# Minibinder design against a bacterial acyltransferase

The target was a bacterial acyltransferase, or possibly one domain of it: MLVFRPGRSRITIGDRFVGVSRADSTALGVSRPVILRCMNEEAEIRIGDDCGMSGTVICSAVSVTIGHRCLFGADVTIFDTDFHPKEATNRRYAKPVWNEISAPVVIGDDVFVGTRAIIQKGVRIGDGAIIAAGSVVTKDVPPGMSVGGAPAAPIGVVVGDE

Starting minibinder: SSGSGLSSEAEAEAEAEARAESKKFLKTAKKLNLNKEQRQELAQLYYEAWQEFMETKDAEAFKKALDAILRYIRKQKQ

All structures and binding changes described here are computed predictions rather than experimental observations.

1. E15M with Y46W ranked lower than the starting design, which remained the template (the best design so far). Binder E15, on helix 1, had formed a salt bridge with target R124. Y46, on helix 2, had rested against target P142, M145 and V157 and hydrogen-bonded to the P143 backbone. Methionine has no charge and tryptophan lacks tyrosine's hydroxyl, so either could have cost a polar contact, but the mutant could not be placed reliably.

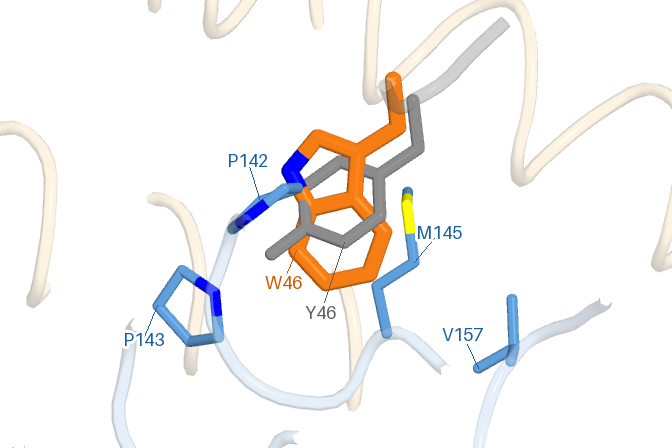
Y46W near target P142, P143, M145 and V157, with the old side chain in gray, the new one in orange and target residues in blue. Dashes in these pictures mark polar contacts in a single prediction; the text counts only contacts that most of the models share.

2. With L26F, Y46L and Y47E, predicted affinity fell sharply. Binder L26 had touched target V157, while Y47 had covered target P142 and P154. No dependable complex emerged. Removing two aromatic rings and putting a charge against prolines plausibly spoiled the nonpolar fit.

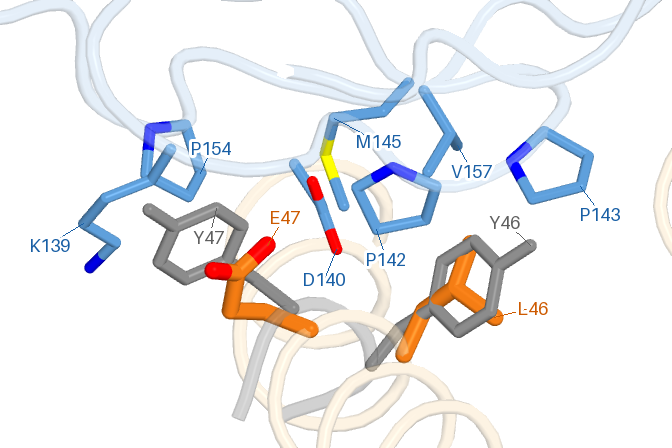
Y46L and Y47E near target P142, P143, M145, P154 and V157.

3. R19N with M54N ranked level with the template. Binder position 19 traded a faint contact with target D127 for one with P143. N54 touched target D140, as methionine had, and added a hydrogen bond, suggesting that this position could accept a polar side chain.

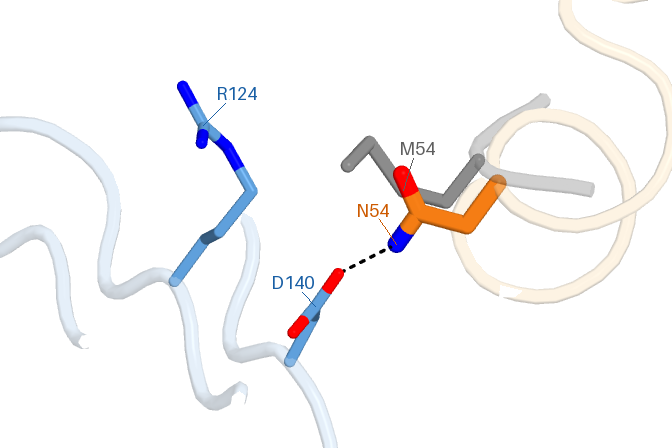
M54N beside target R124 and D140.

4. K27R left predicted affinity essentially unchanged. Neither lysine nor arginine held a lasting contact with the target from this helix 1 position.

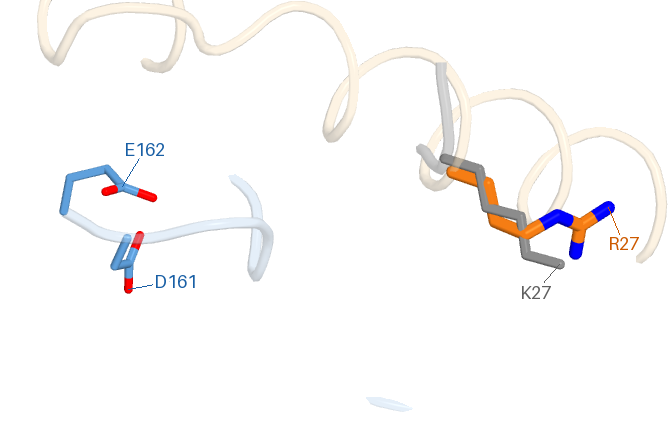
K27R with target D161 and E162.

5. A43S with Y46L was predicted to bind far more weakly. Binder A43 had sat against target M145 and G156 on helix 2. Serine brought a hydroxyl to that largely nonpolar spot, while leucine could not supply Y46's hydrogen bond. The mutant's position was too uncertain to separate the two effects.

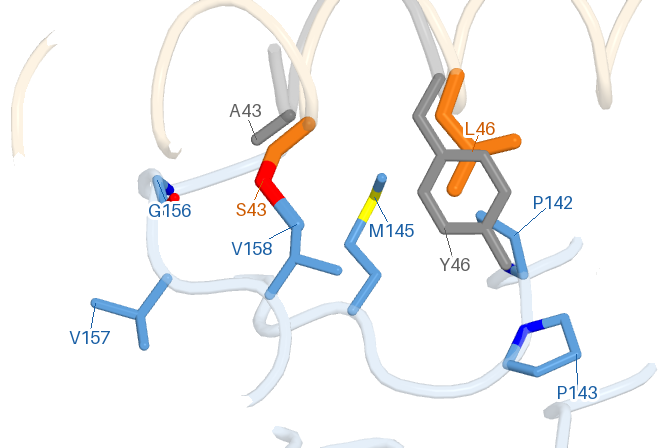
A43S and Y46L near target P142, P143, M145, G156 and V157.

6. E15D, L42Y and Q51L together lowered predicted affinity. Binder L42 had leaned on target V157, and Q51 had hydrogen-bonded to the backbone of target D140. A leucine side chain cannot make that bond, and the shorter aspartate may have struggled to reach target R124. Both explanations remained tentative without a trustworthy complex.

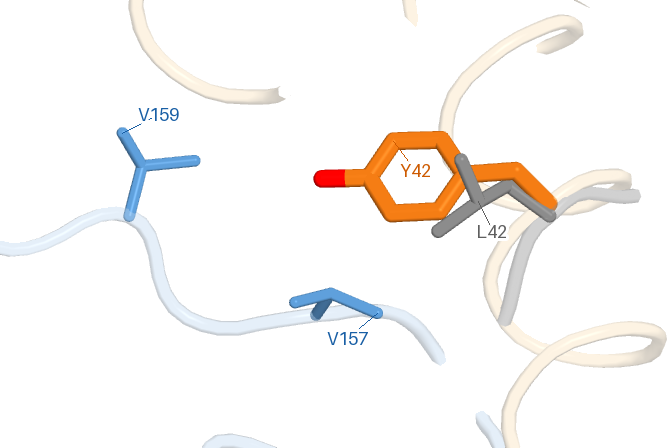
L42Y near target V157 and V159.

7. The mutant carrying L42M, Y47R and W50M ranked much lower and had no well-defined binding position. Binder W50 had lain across target P142 and P143, with Y47 also on P142. Flat aromatic rings stack well on proline, so replacing both with flexible chains was a likely cause.

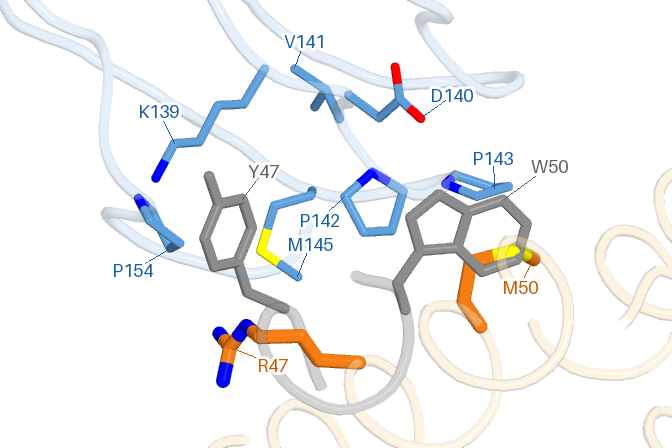
Y47R and W50M near target P142, P143, M145 and P154.

8. K27E with K30V made no appreciable difference to predicted binding. Binder position 27 still lacked a stable partner after the charge reversal. V30 met target V159 as lysine had, suggesting that this contact needed no charge.

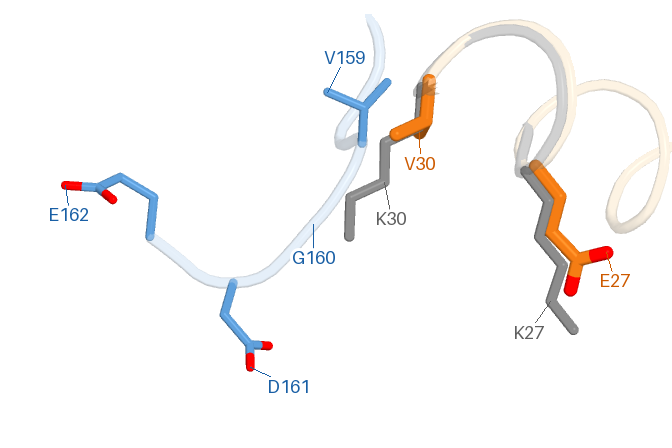
K30V and K27E near target V159, G160, D161 and E162.

9. K30L with Y46L was predicted to weaken binding, and the complex could not be modelled with confidence. Valine had been tolerated at binder position 30 beside target V159, so suspicion fell mainly on the loss of Y46's ring and hydroxyl.

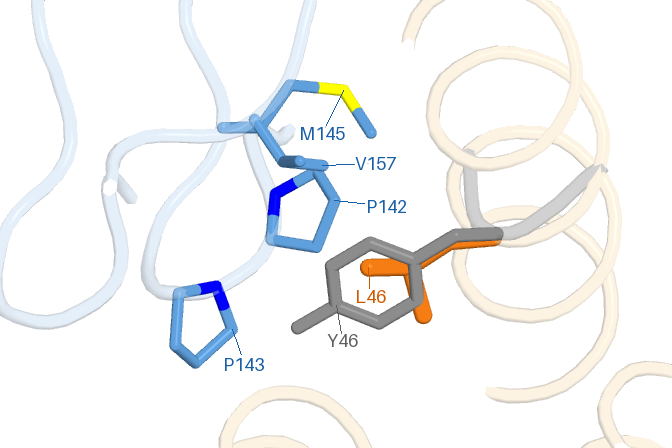
Y46L near target P142, P143, M145 and V157.

10. Predicted affinity fell steeply with Q44F, Y47I and M54K. Binder Q44 had only grazed target P154, whereas Y47 had covered both P154 and P142. Branched isoleucine may have been a poor substitute for that ring. With no reliable placement, it was unknown whether K54 could pair with target D140.

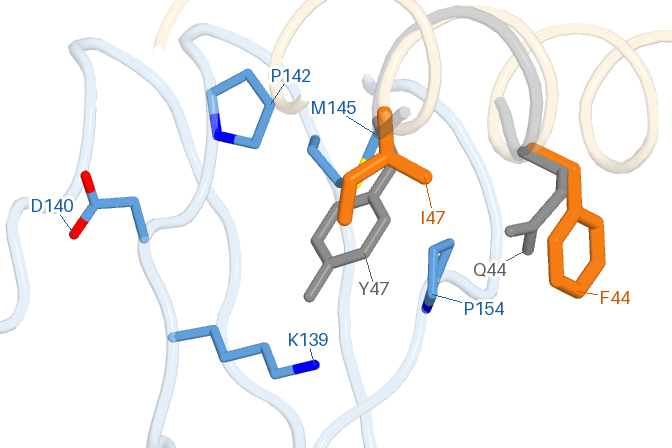
Y47I and Q44F near target D140, P142, M145 and P154.

11. Q44V, Y46R and M54E ranked far below the template. Arginine put a charge where binder Y46 had met nonpolar target residues, and glutamate risked repulsion from target D140. Either could have mattered, but the binder's position was unresolved.

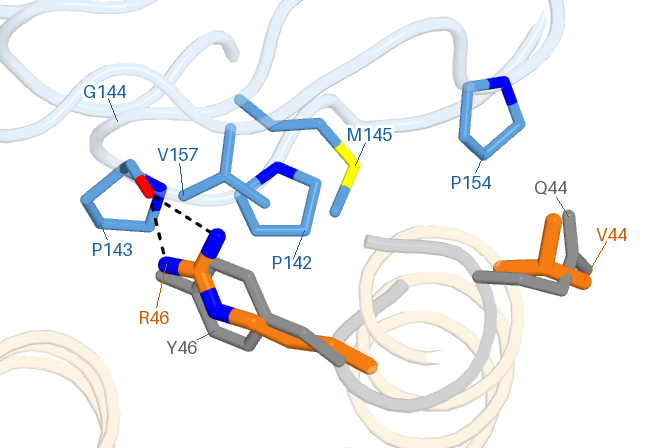
Y46R and Q44V near target P142, P143, M145, P154 and V157.

12. Y46L with Q51F was predicted to weaken binding greatly, leaving no credible complex. The pair removed the binder side chains that had hydrogen-bonded to the target backbone at P143 and D140. Every mutant lacking Y46 had ranked lower, which implicated the tyrosine, although it was never changed alone.

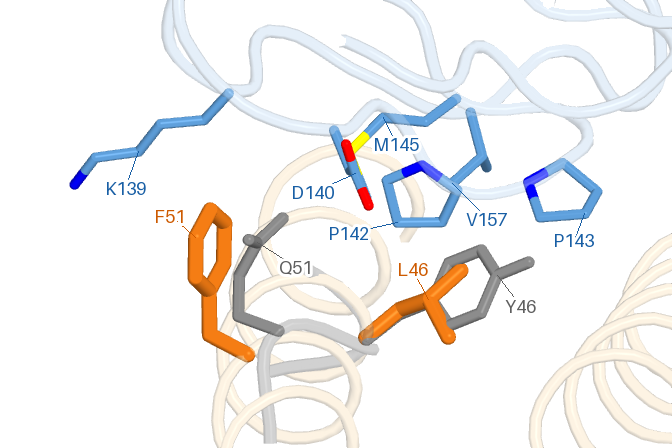
Y46L and Q51F near target D140, P142, P143, M145 and V157.

13. Q40L ranked about the same as the template. On helix 2, leucine made fuller contact with target I155 than glutamine had, but the added nonpolar contact brought no clear predicted benefit.

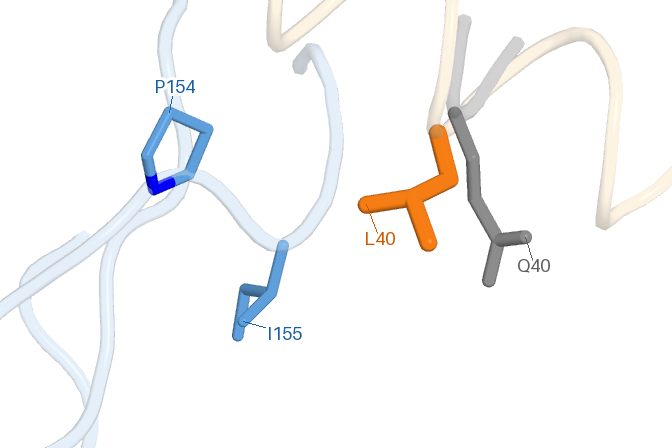
Q40L beside target P154 and I155.

14. R19T raised predicted affinity and became the template. Binder R19 had only brushed target D127. Threonine settled against target P143, and binder K23, a turn along helix 1, gained a salt bridge with D127. Shortening the side chain may have made room for K23. The earlier R19N mutant had shown no gain, however, so threonine's fuller contact with the proline probably mattered too.

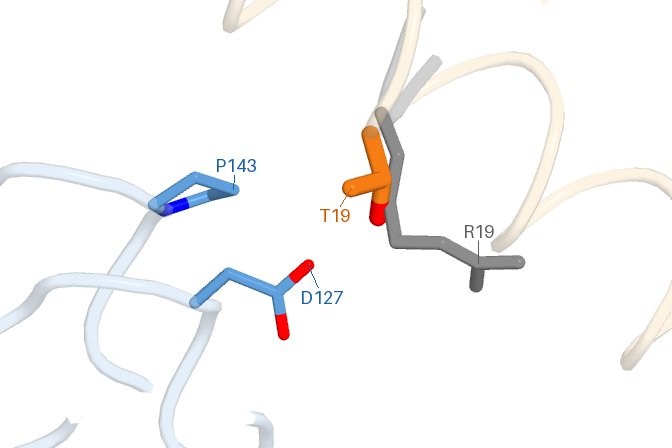
R19T beside target D127 and P143.

15. K23R, T28E and Y47F were predicted to bind about as tightly as the template and were not kept. Binder R23 preserved the salt bridge with target D127, and position 28 had no steady partner before or after. F47 retained target M145 and P154 while exchanging P142 for K139, suggesting that the ring mattered more than the hydroxyl here.

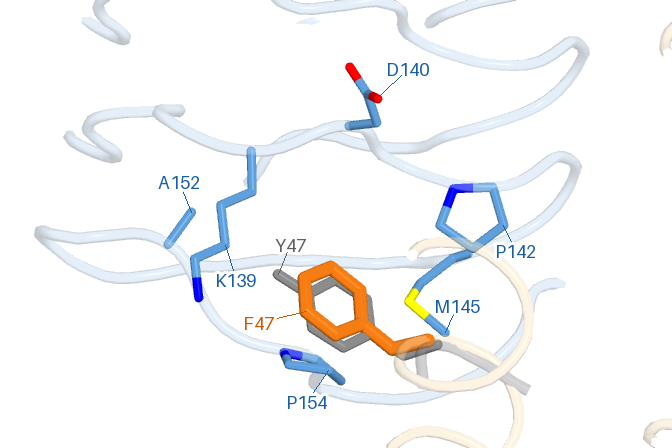
Y47F near target K139, P142, M145 and P154.

16. K30A, L42F and A43L were predicted to strengthen binding, and all three entered the template. Binder A43 had touched only target G156 in the preceding template, whereas leucine spanned I155, G156 and V157. F42 kept the contact with V157, and A30 scarcely reached target V159. Elsewhere, binder T19 gained contact with target D127, while binder K57 came close to the like-charged target R124. Better coverage of the target strand by L43 was a plausible source of the gain, though no mutant isolated it.

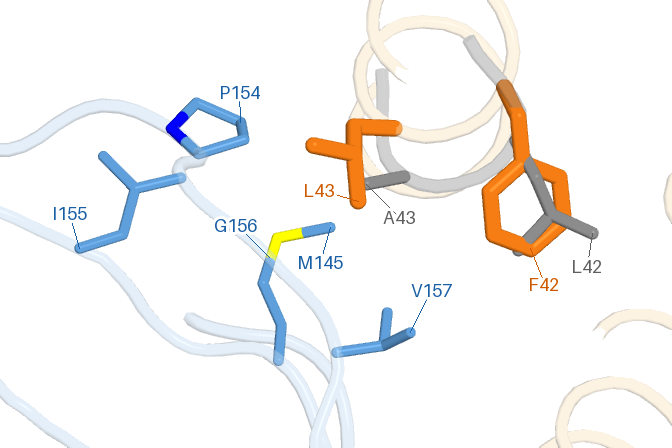
A43L and L42F near target M145, P154, I155, G156 and V157.

17. K23R with R39Y ranked higher, and the pair was carried forward. Binder R39 had only skimmed target G156 and V157. Tyrosine lay against both and hydrogen-bonded to the V157 backbone, a good match for a strand where glycine leaves the main chain accessible. R23 kept the salt bridge with target D127. Since K23R had already appeared in a neutral mutant, R39Y was the likelier contributor.

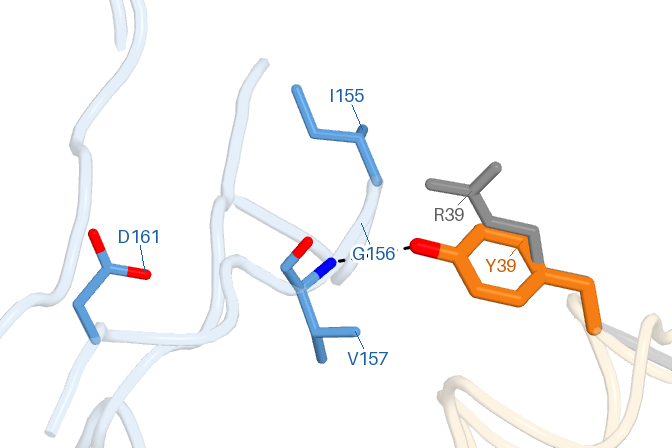
R39Y near target I155, G156, V157 and D161.

18. A30S with L43F was predicted to bind more weakly, so the template stood. Binder S30 made firmer contact with target V159 than alanine had. In the template, L43 reached target M145, P154, I155, G156 and V157, but phenylalanine lost M145 and V157. Its rigid ring probably fitted this surface less well than leucine.

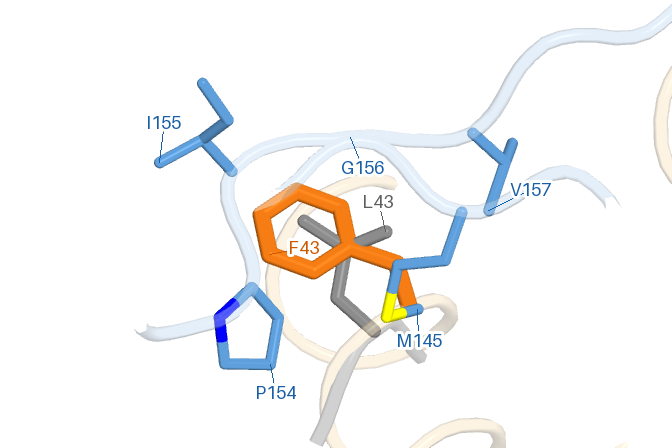
L43F near target M145, P154, I155, G156 and V157.

The best design overall was mutant 17, which carried R19T, K23R, K30A, R39Y, L42F and A43L. It ranked far higher than the starting design, and its interface was predicted with confidence.

Final sequence: SSGSGLSSEAEAEAEAEATAESRKFLKTAAKLNLNKEQYQEFLQLYYEAWQEFMETKDAEAFKKALDAILRYIRKQKQ

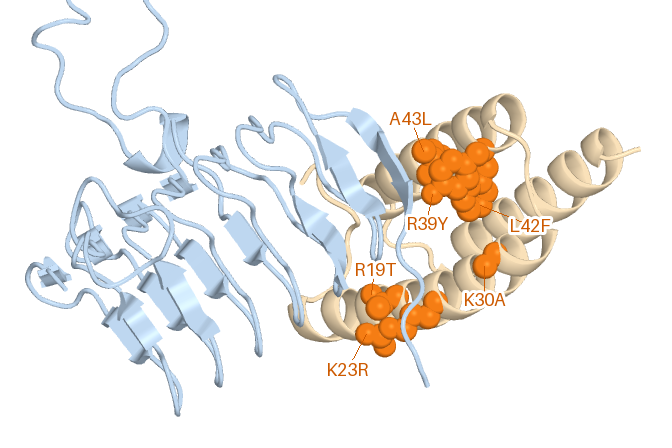
The final complex, with the target in pale blue, the binder in pale orange and side chains that differ from the start as orange spheres.

The predictions favored a nonpolar core on binder helix 2, covering target P142, P143, M145 and the P154–V157 strand. That meant tyrosine at binder position 46, with its hydrogen bond to the P143 backbone, an aromatic ring at 47 and tryptophan at 50. Leucine at 43 and tyrosine at 39 extended the coverage along the strand, while binder L26 and F42 met target V157.

Around this core, the favored design had threonine at binder position 19 against target P143, lysine or arginine at 23 for target D127, E15 paired with target R124, and Q51 bonded to the backbone of target D140. Binder K27 reached target E162 in the final complex, although earlier changes at 27 had been neutral. Positions 30, 40 and 54 also accepted substitutions.

The predictions argued against replacing Y46, putting charged or aliphatic side chains in place of the rings at 47 and 50, enlarging L43 to phenylalanine, or giving up the polar contacts of E15 and Q51. These cautions came from combined mutations, so the cost of each change alone remained uncertain.